# Reading a nanobody's interface with the Der KH-like domain

The target is the KH-like domain of Der, a GTPase involved in ribosome assembly, from Flavobacterium johnsoniae. The site spans a face of beta strands, the neighbouring loops and the start of a helix near the domain's N-terminus.

Target sequence: QRISTSKFNEYMLKVIEAYPPPAMKGKYVKIKYCMQLPTQTPQFVFFANLPQYVKEPYKRYLENKIRDNWDFAGVPIDIYIREK

Starting nanobody: QWQLVESGGGLVQAGGSLRLSCTASGFTFSDYNNGWYRQTAGNEREWVAFIYTNGDIVYADSVKGRFTISRDNAKNTVYLQMNSLKPEDTAVYYCAAWNEETNRIIHWGQGTPVTVSS

Computed backbone of the complex, before any changes:
């Protein structure tokens, strides 16, 4: 399944706003933009100011929310966090 | 009519460098997201590096720090500078173009083989 960037941002940015990444060492982690990569398996990139502070539990939260809204049953999802 | 042509592949020893080029004809390359994939025998194509219309760049973890993607919009060309090459980088390298609306590759090049010997 392929998701347009506009639909993906519309849903996922609301998800992130409702439960933002935890602040680390007094610095706020902000995820600004996200998209699906054009790959055979489902892969997603989230652009953040401090990607090193987006840890595996938060990546699982993002994955769970993706699976809540789009059907990827039985397919592994990869999530990448990159600096913007 | 619409065509992507890769060049710059070849045989190189481990630790060496190659620069791949991908030139588009029949369409305006800068209107699309662009990227490089590679494929080894018996495996599916895997992504390597992408450059988006807004200038954002994403690298696969296996090449981060060694490969650099860039684009020259005036020449309708995207480049992949490959440094510190390893035998596991041996593959056929493909250039691709897609738009974010569909997230589907709409153009593939024919591929340029790269062999890294030890």
């Amino acid at each position: 399944q392929r998701i347009s960037t506009s639909k993906f941002n519309e849903y996922m940015l609301k998800v992130i706003e409702a439960y933002p990444p935890p602040a680390m060492k007094g610095k706020y982690v902000k995820i600004k933009y996200c998209m699906q990569l054009p790959t055979q398996t489902p892969q997603f990139v989230f652009f953040a100011n401090l990607p090193q502070y987006v840890k595996e539990p938060y990546k699982r939260y993002l994955e769970n929310k993706i699976r809540d809204n789009w059907d990827f049953a039985g397919v592994p999802i990869d999530i990448y966090i990159r600096e913007k | 009519q619409w065509q992507l042509v890769e060049s710059g592949g070849g045989l190189v020893q481990a630790g060496g460098s190659l620069r791949l080029s991908c030139t588009a004809s029949g369409f305006t390359f800068s209107d699309y997201n662009n990227g490089w994939y590679r494929q080894t025998a018996g495996n599916e194509r895997e992504w390597v590096a992408f450059i988006y219309t807004n200038g954002d760049i994403v690298y696969a973890d296996s090449v981060k720090g060694r490969f650099t993607i860039s684009r020259d919009n005036a020449k309708n060309t995207v480049y992949l500078q490959m440094n510190s090459l390893k035998p596991e980088d041996t593959a056929v390298y493909y250039c691709a173009a897609w738009n974010e609306e569909t997230n589907r590759i709409i153009h593939w090049g024919q591929g340029t083989p790269v062999t890294v010997s030890s």

Every structure here is computed, and every outcome is inferred from those models without any measurement. Numbering runs sequentially along each chain and follows no antibody scheme. Target residues are labelled as such, and all others belong to the binder. Each step mutates the running best and is compared with it.

## From the target's N-terminal helix to its proline loop

Q: Does E100->D undermine what the starting design already does well against the target?

A: No, it is predicted to build on it, and D100 enters the running best. In CDR3, glutamate only rests against target T5. Aspartate keeps that contact and adds hydrogen bonds, including one between the backbones. The shorter side chain probably lets the loop settle closer.

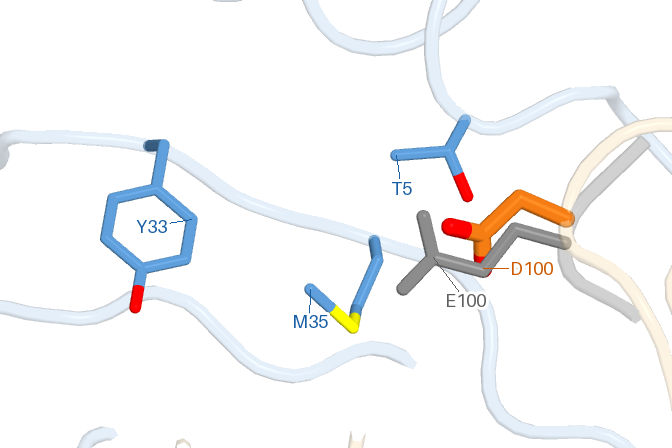
E100->D beside target T5, Y33 and M35, with the old side chain gray, the new one orange and target residues blue. Each close-up shows one of several predicted models, with close polar atoms joined by dashes; the description keeps to bonds found in a majority of the models.

Q: Might the D56->E variant be expected to bind the target more poorly?

A: Yes, poorer binding is expected. In CDR2, D56 lies against target Y33, hydrogen-bonds to it and forms a salt bridge with target K84. The variant has no reliable pose, but since the charge is unchanged, extra length may misplace the carboxylate.

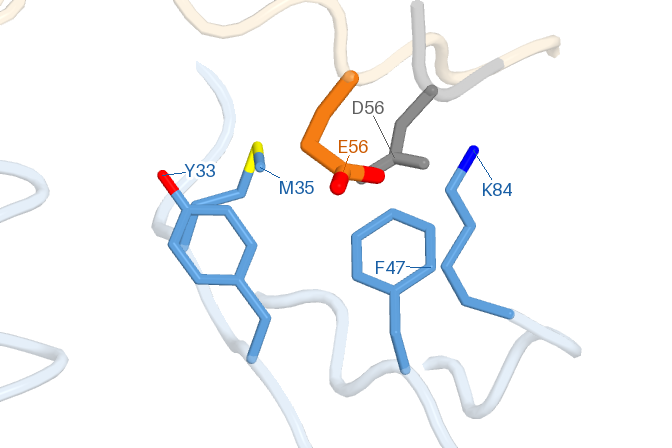
D56->E with target Y33, M35, F47 and K84.

Q: Give a verdict on F50->L with I105->M: tighter, looser, or same binding?

A: Far looser, by prediction. F50 in CDR2 covers target L37 and P38, and I105 in CDR3 meets the same proline. The replacements are hydrophobic too, yet the variant cannot be placed with confidence. Shape may matter here, though neither mutation can be blamed alone.

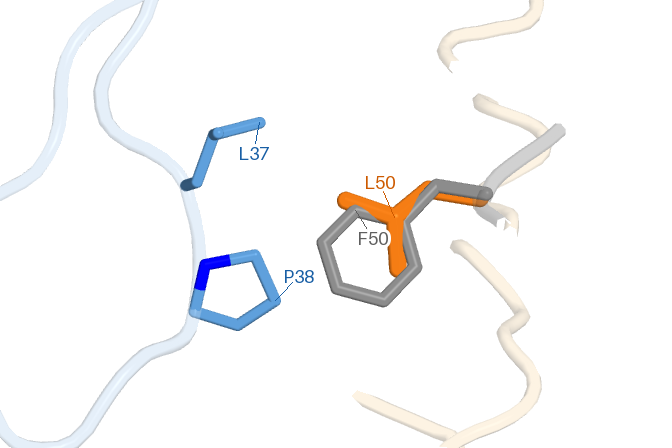
F50->L with target L37 and P38.

Q: What consequence would you predict from D100->L for target engagement?

A: Probably much weaker engagement. No dependable complex emerges. Leucine cannot make side-chain hydrogen bonds, so the position facing target T5 appears to prefer a polar group.

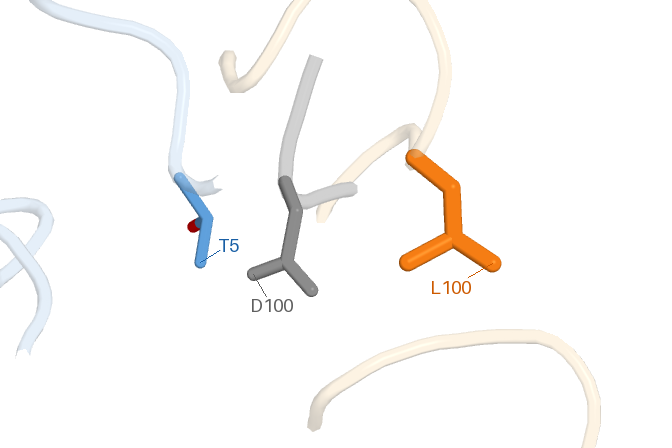
D100->L laid onto the earlier pose, beside target T5.

Q: Does W98->I undermine what the running best does well?

A: Yes, the prediction is that it badly undermines it. W98 in CDR3 presses against target P38, whereas the variant's placement is uncertain. Aromatic faces pair well with proline rings, and the smaller isoleucine probably cannot supply that surface.

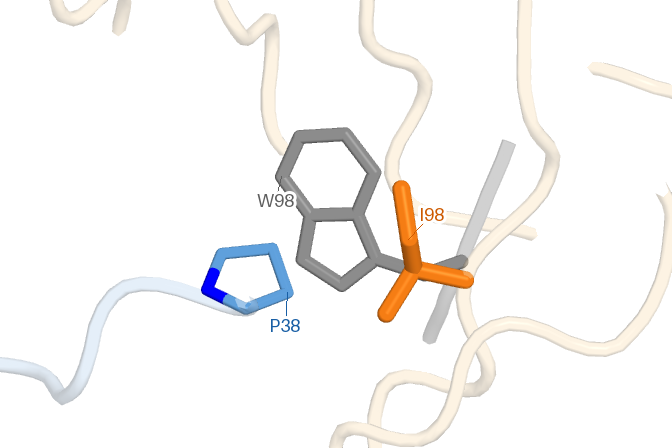
W98->I with target P38.

Q: Might E101->S be expected to weaken binding?

A: Yes, much poorer binding is expected. E101 in CDR3 only grazes target S4, and the variant yields no trustworthy pose. So faint a contact does not explain so large a loss.

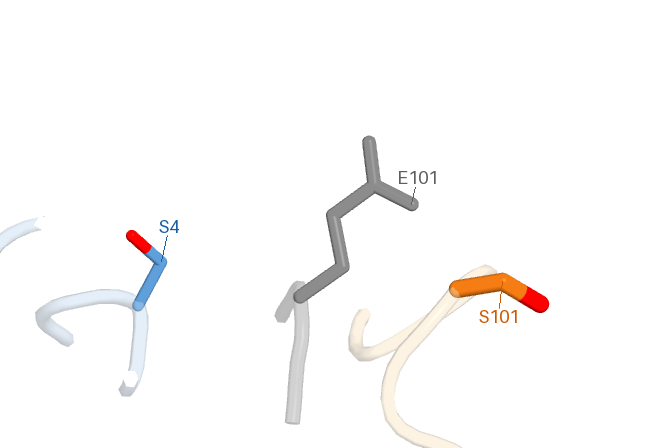
E101->S overlaid on the earlier pose, near target S4.

## CDR2 and the edges of the interface

Q: What is your verdict on V58->Y: tighter, looser, or the same?

A: Much looser in the model. V58 in CDR2 nestles against target V45 and F47. The variant's binding mode is unresolved, but tyrosine may be too bulky for this hydrophobic spot.

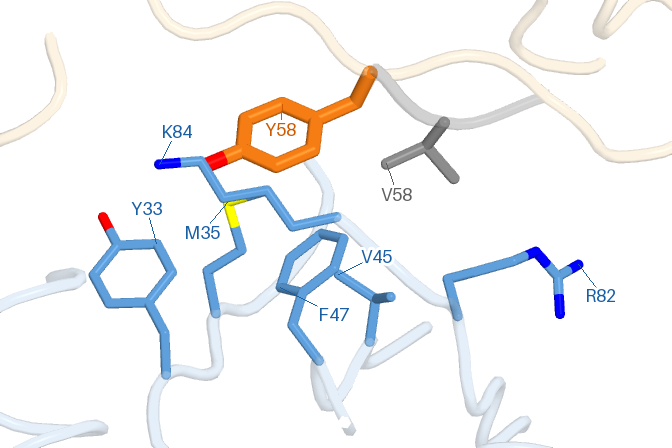
V58->Y with target residues including V45, F47 and R82.

Q: What do you predict for target engagement after Y52->R with R104->H?

A: Probably weaker engagement. Y52 in CDR2 leans on target M35, while R104 in CDR3 sits near the similarly charged target R2. Histidine might ease that repulsion, but arginine at 52 removes an aromatic partner for methionine. With both changed and no reliable pose, their effects cannot be separated.

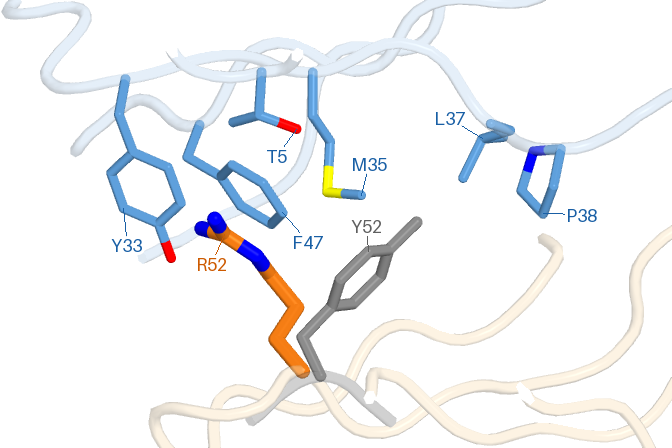
Y52->R with target residues including Y33, M35 and L37.

Q: Does N99->T undermine the running best's hold on the target?

A: No, it is predicted to strengthen it, and T99 is carried forward. Neither residue at this CDR3 position touches the target consistently. Nearby, N103 gains a hydrogen bond to target T5 and loses a backbone one to target R2, so threonine may act indirectly by shaping the loop.

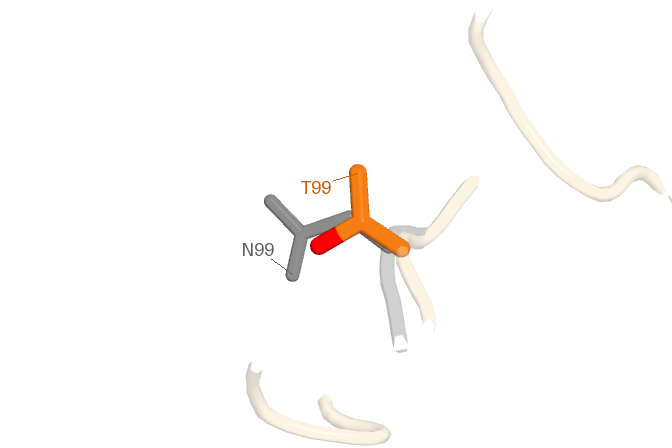
N99->T, with no target residue close enough to draw.

Q: Might the Y59->G variant bind more poorly?

A: No; predicted binding is similar, and the running best keeps Y59. This CDR2 residue hydrogen-bonds to target R82 through its backbone, which glycine does too. Elsewhere, V58 gains contact with target V45, and framework K64 no longer lies near target R82, without a clear net benefit.

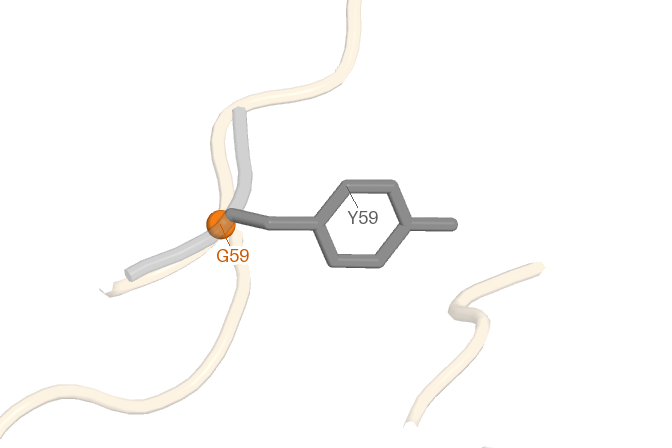
Y59->G, with no target residue within drawing range.

Q: Give a verdict on I105->P: tighter, looser, or same binding?

A: Looser, as modelled. Proline still meets target P38, and N103 regains its backbone hydrogen bond to target R2. The contacts do not explain the loss, although proline's constrained backbone may suit CDR3 poorly.

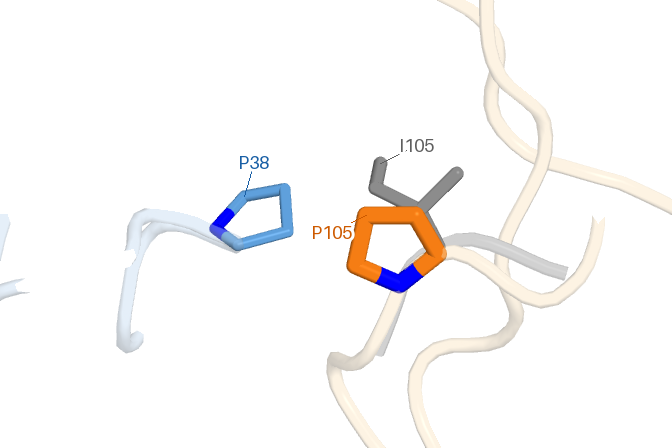
I105->P with target P38.

Q: What would Y52->R alone do to target engagement?

A: Engagement is predicted to be far weaker. Tyrosine lies against target M35, while the arginine variant finds no convincing placement. A flexible, charged side chain is probably a poor substitute for a ring beside methionine.

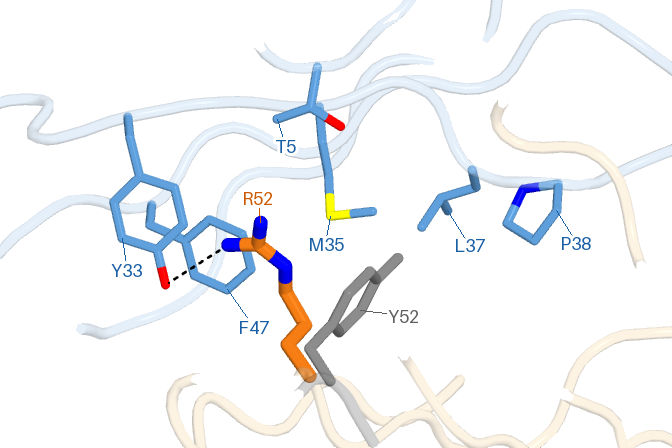
Y52->R near target Y33, M35, L37 and F47.

Q: Does N54->T undermine what the running best does well?

A: No, it is predicted to keep pace, and N54 stays. This CDR2 asparagine merely brushes target Y33, and threonine makes no lasting contact, so little seems to be at stake. N103 recovers its backbone hydrogen bond to target R2 with no evident advantage.

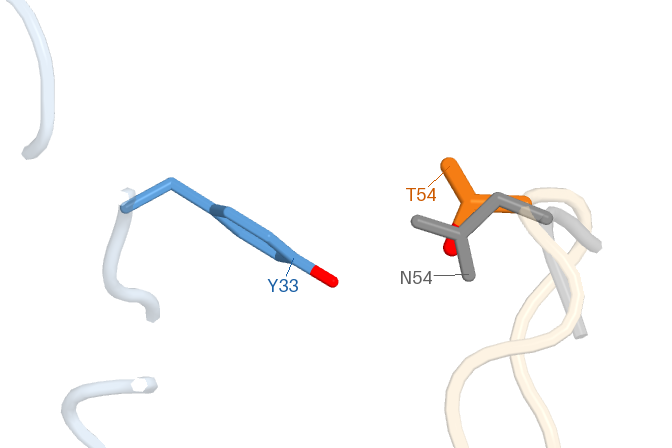
N54->T with target Y33.

## The target's strand face and neighbouring loops

Q: Might D56->G be expected to give poorer binding?

A: Yes, poorer binding is expected. Glycine gives up the hydrogen bond to target Y33 and the salt bridge with target K84, and only skims target Y33 and F47. F50, N54 and V58 gain contacts with target T39, Y33 and V45 respectively, but these apparently do not make up for the missing side chain.

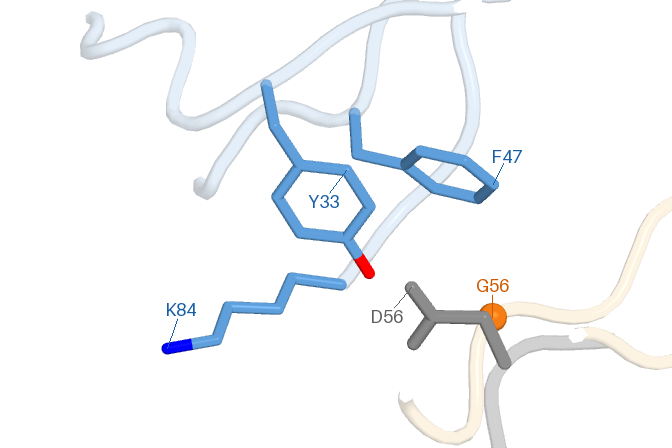
D56->G with target Y33, F47 and K84.

Q: Is binding tighter, looser, or the same with V58->T?

A: Looser, by prediction. Threonine trades valine's contact with target F47 for a hydrogen bond to target R82, and D56 stops packing against target Y33. Valine and threonine are similar in size, which suggests that nonpolar contact is worth more here than the new bond.

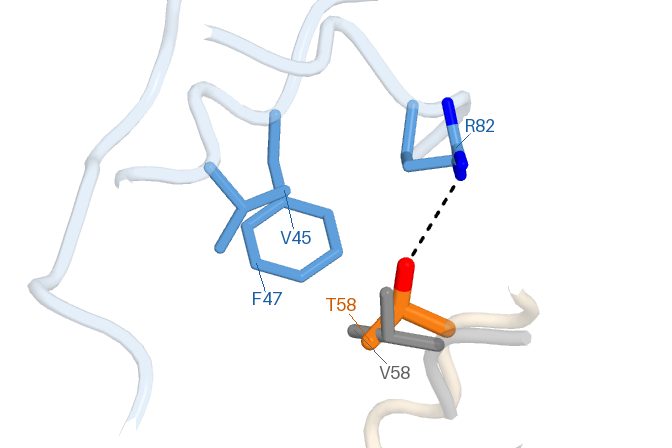
V58->T with target V45, F47 and R82.

Q: What consequence do you predict from F50->E with N103->D?

A: Probably far weaker engagement. F50 sits on target L37 and P38, while N103 in CDR3 hydrogen-bonds to target T5 and to the backbone of target I3 and Q36. No credible pose remains. A charge against nonpolar residues or the loss of the amide donor could each be responsible.

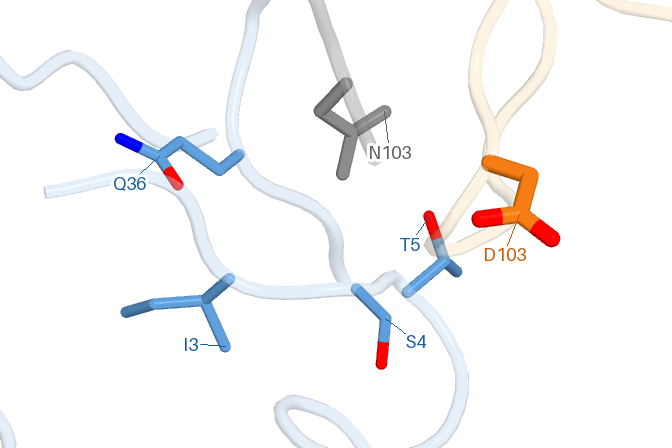
N103->D laid onto the earlier pose, with target I3, S4, T5 and Q36.

Q: Does D56->I with V58->L undermine what the running best does well?

A: No, the pair is predicted to build on it, and both mutations are kept. I56 gives up aspartate's hydrogen bond and salt bridge but spreads across target Y33, M35 and F47, while L58 maintains contact with target F47. Elsewhere, W47 loses contact with target Y80, and D100 loses a hydrogen bond to target T5 while keeping the backbone one. Broader hydrophobic coverage probably outweighs these losses, though neither mutation is tested alone.

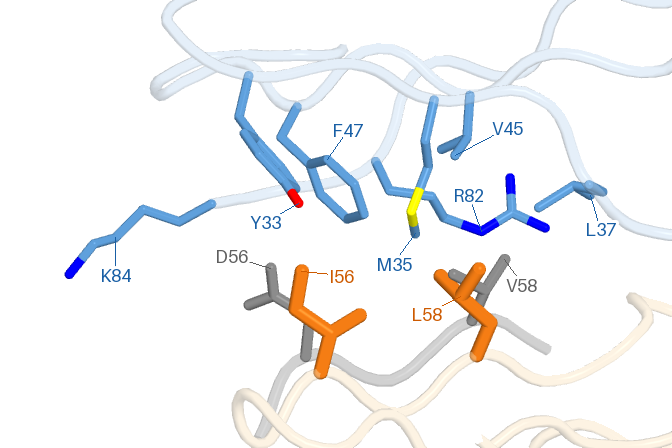
D56->I and V58->L with target residues including Y33, M35, V45 and F47.

## The whole interface

The best design overall carries D56->I, V58->L, N99->T and E100->D. It ranks far above the start in predicted binding, and its interface is modelled with confidence.

Final sequence: QWQLVESGGGLVQAGGSLRLSCTASGFTFSDYNNGWYRQTAGNEREWVAFIYTNGIILYADSVKGRFTISRDNAKNTVYLQMNSLKPEDTAVYYCAAWTDETNRIIHWGQGTPVTVSS

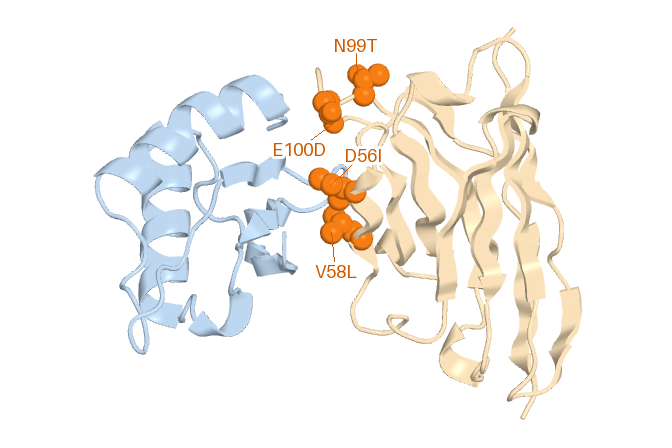
The final complex, with the target pale blue, the binder pale orange and side chains that differ from the start as orange spheres.

The predictions favor a closely fitted hydrophobic centre. F50, W98 and I105 surround target P38, while Y52 and aliphatic side chains at 56 and 58 cover target Y33, M35 and F47. The framework adds contacts that no step tests: Y37 with the backbone of target P38, W47 with target L37, T39 and Q43, and a salt bridge from D61 to target R82.

Near the target's N-terminus, they favor short polar side chains, with aspartate at 100 beside target T5 and asparagine retained at 103 beside target I3 and T5. Threonine at 99 and glutamate at 101 are preferred despite little direct contact, whereas positions 54 and 59 tolerate the substitutions tried.

They argue against arginine at 52, glutamate or glycine at 56, a bulky or polar residue at 58, isoleucine at 98, leucine at 100, serine at 101 and proline at 105. Replacing F50 also looks risky, though it is only changed alongside other positions. On the target's strand face, well-fitted nonpolar contact appears to count for more than an added hydrogen bond.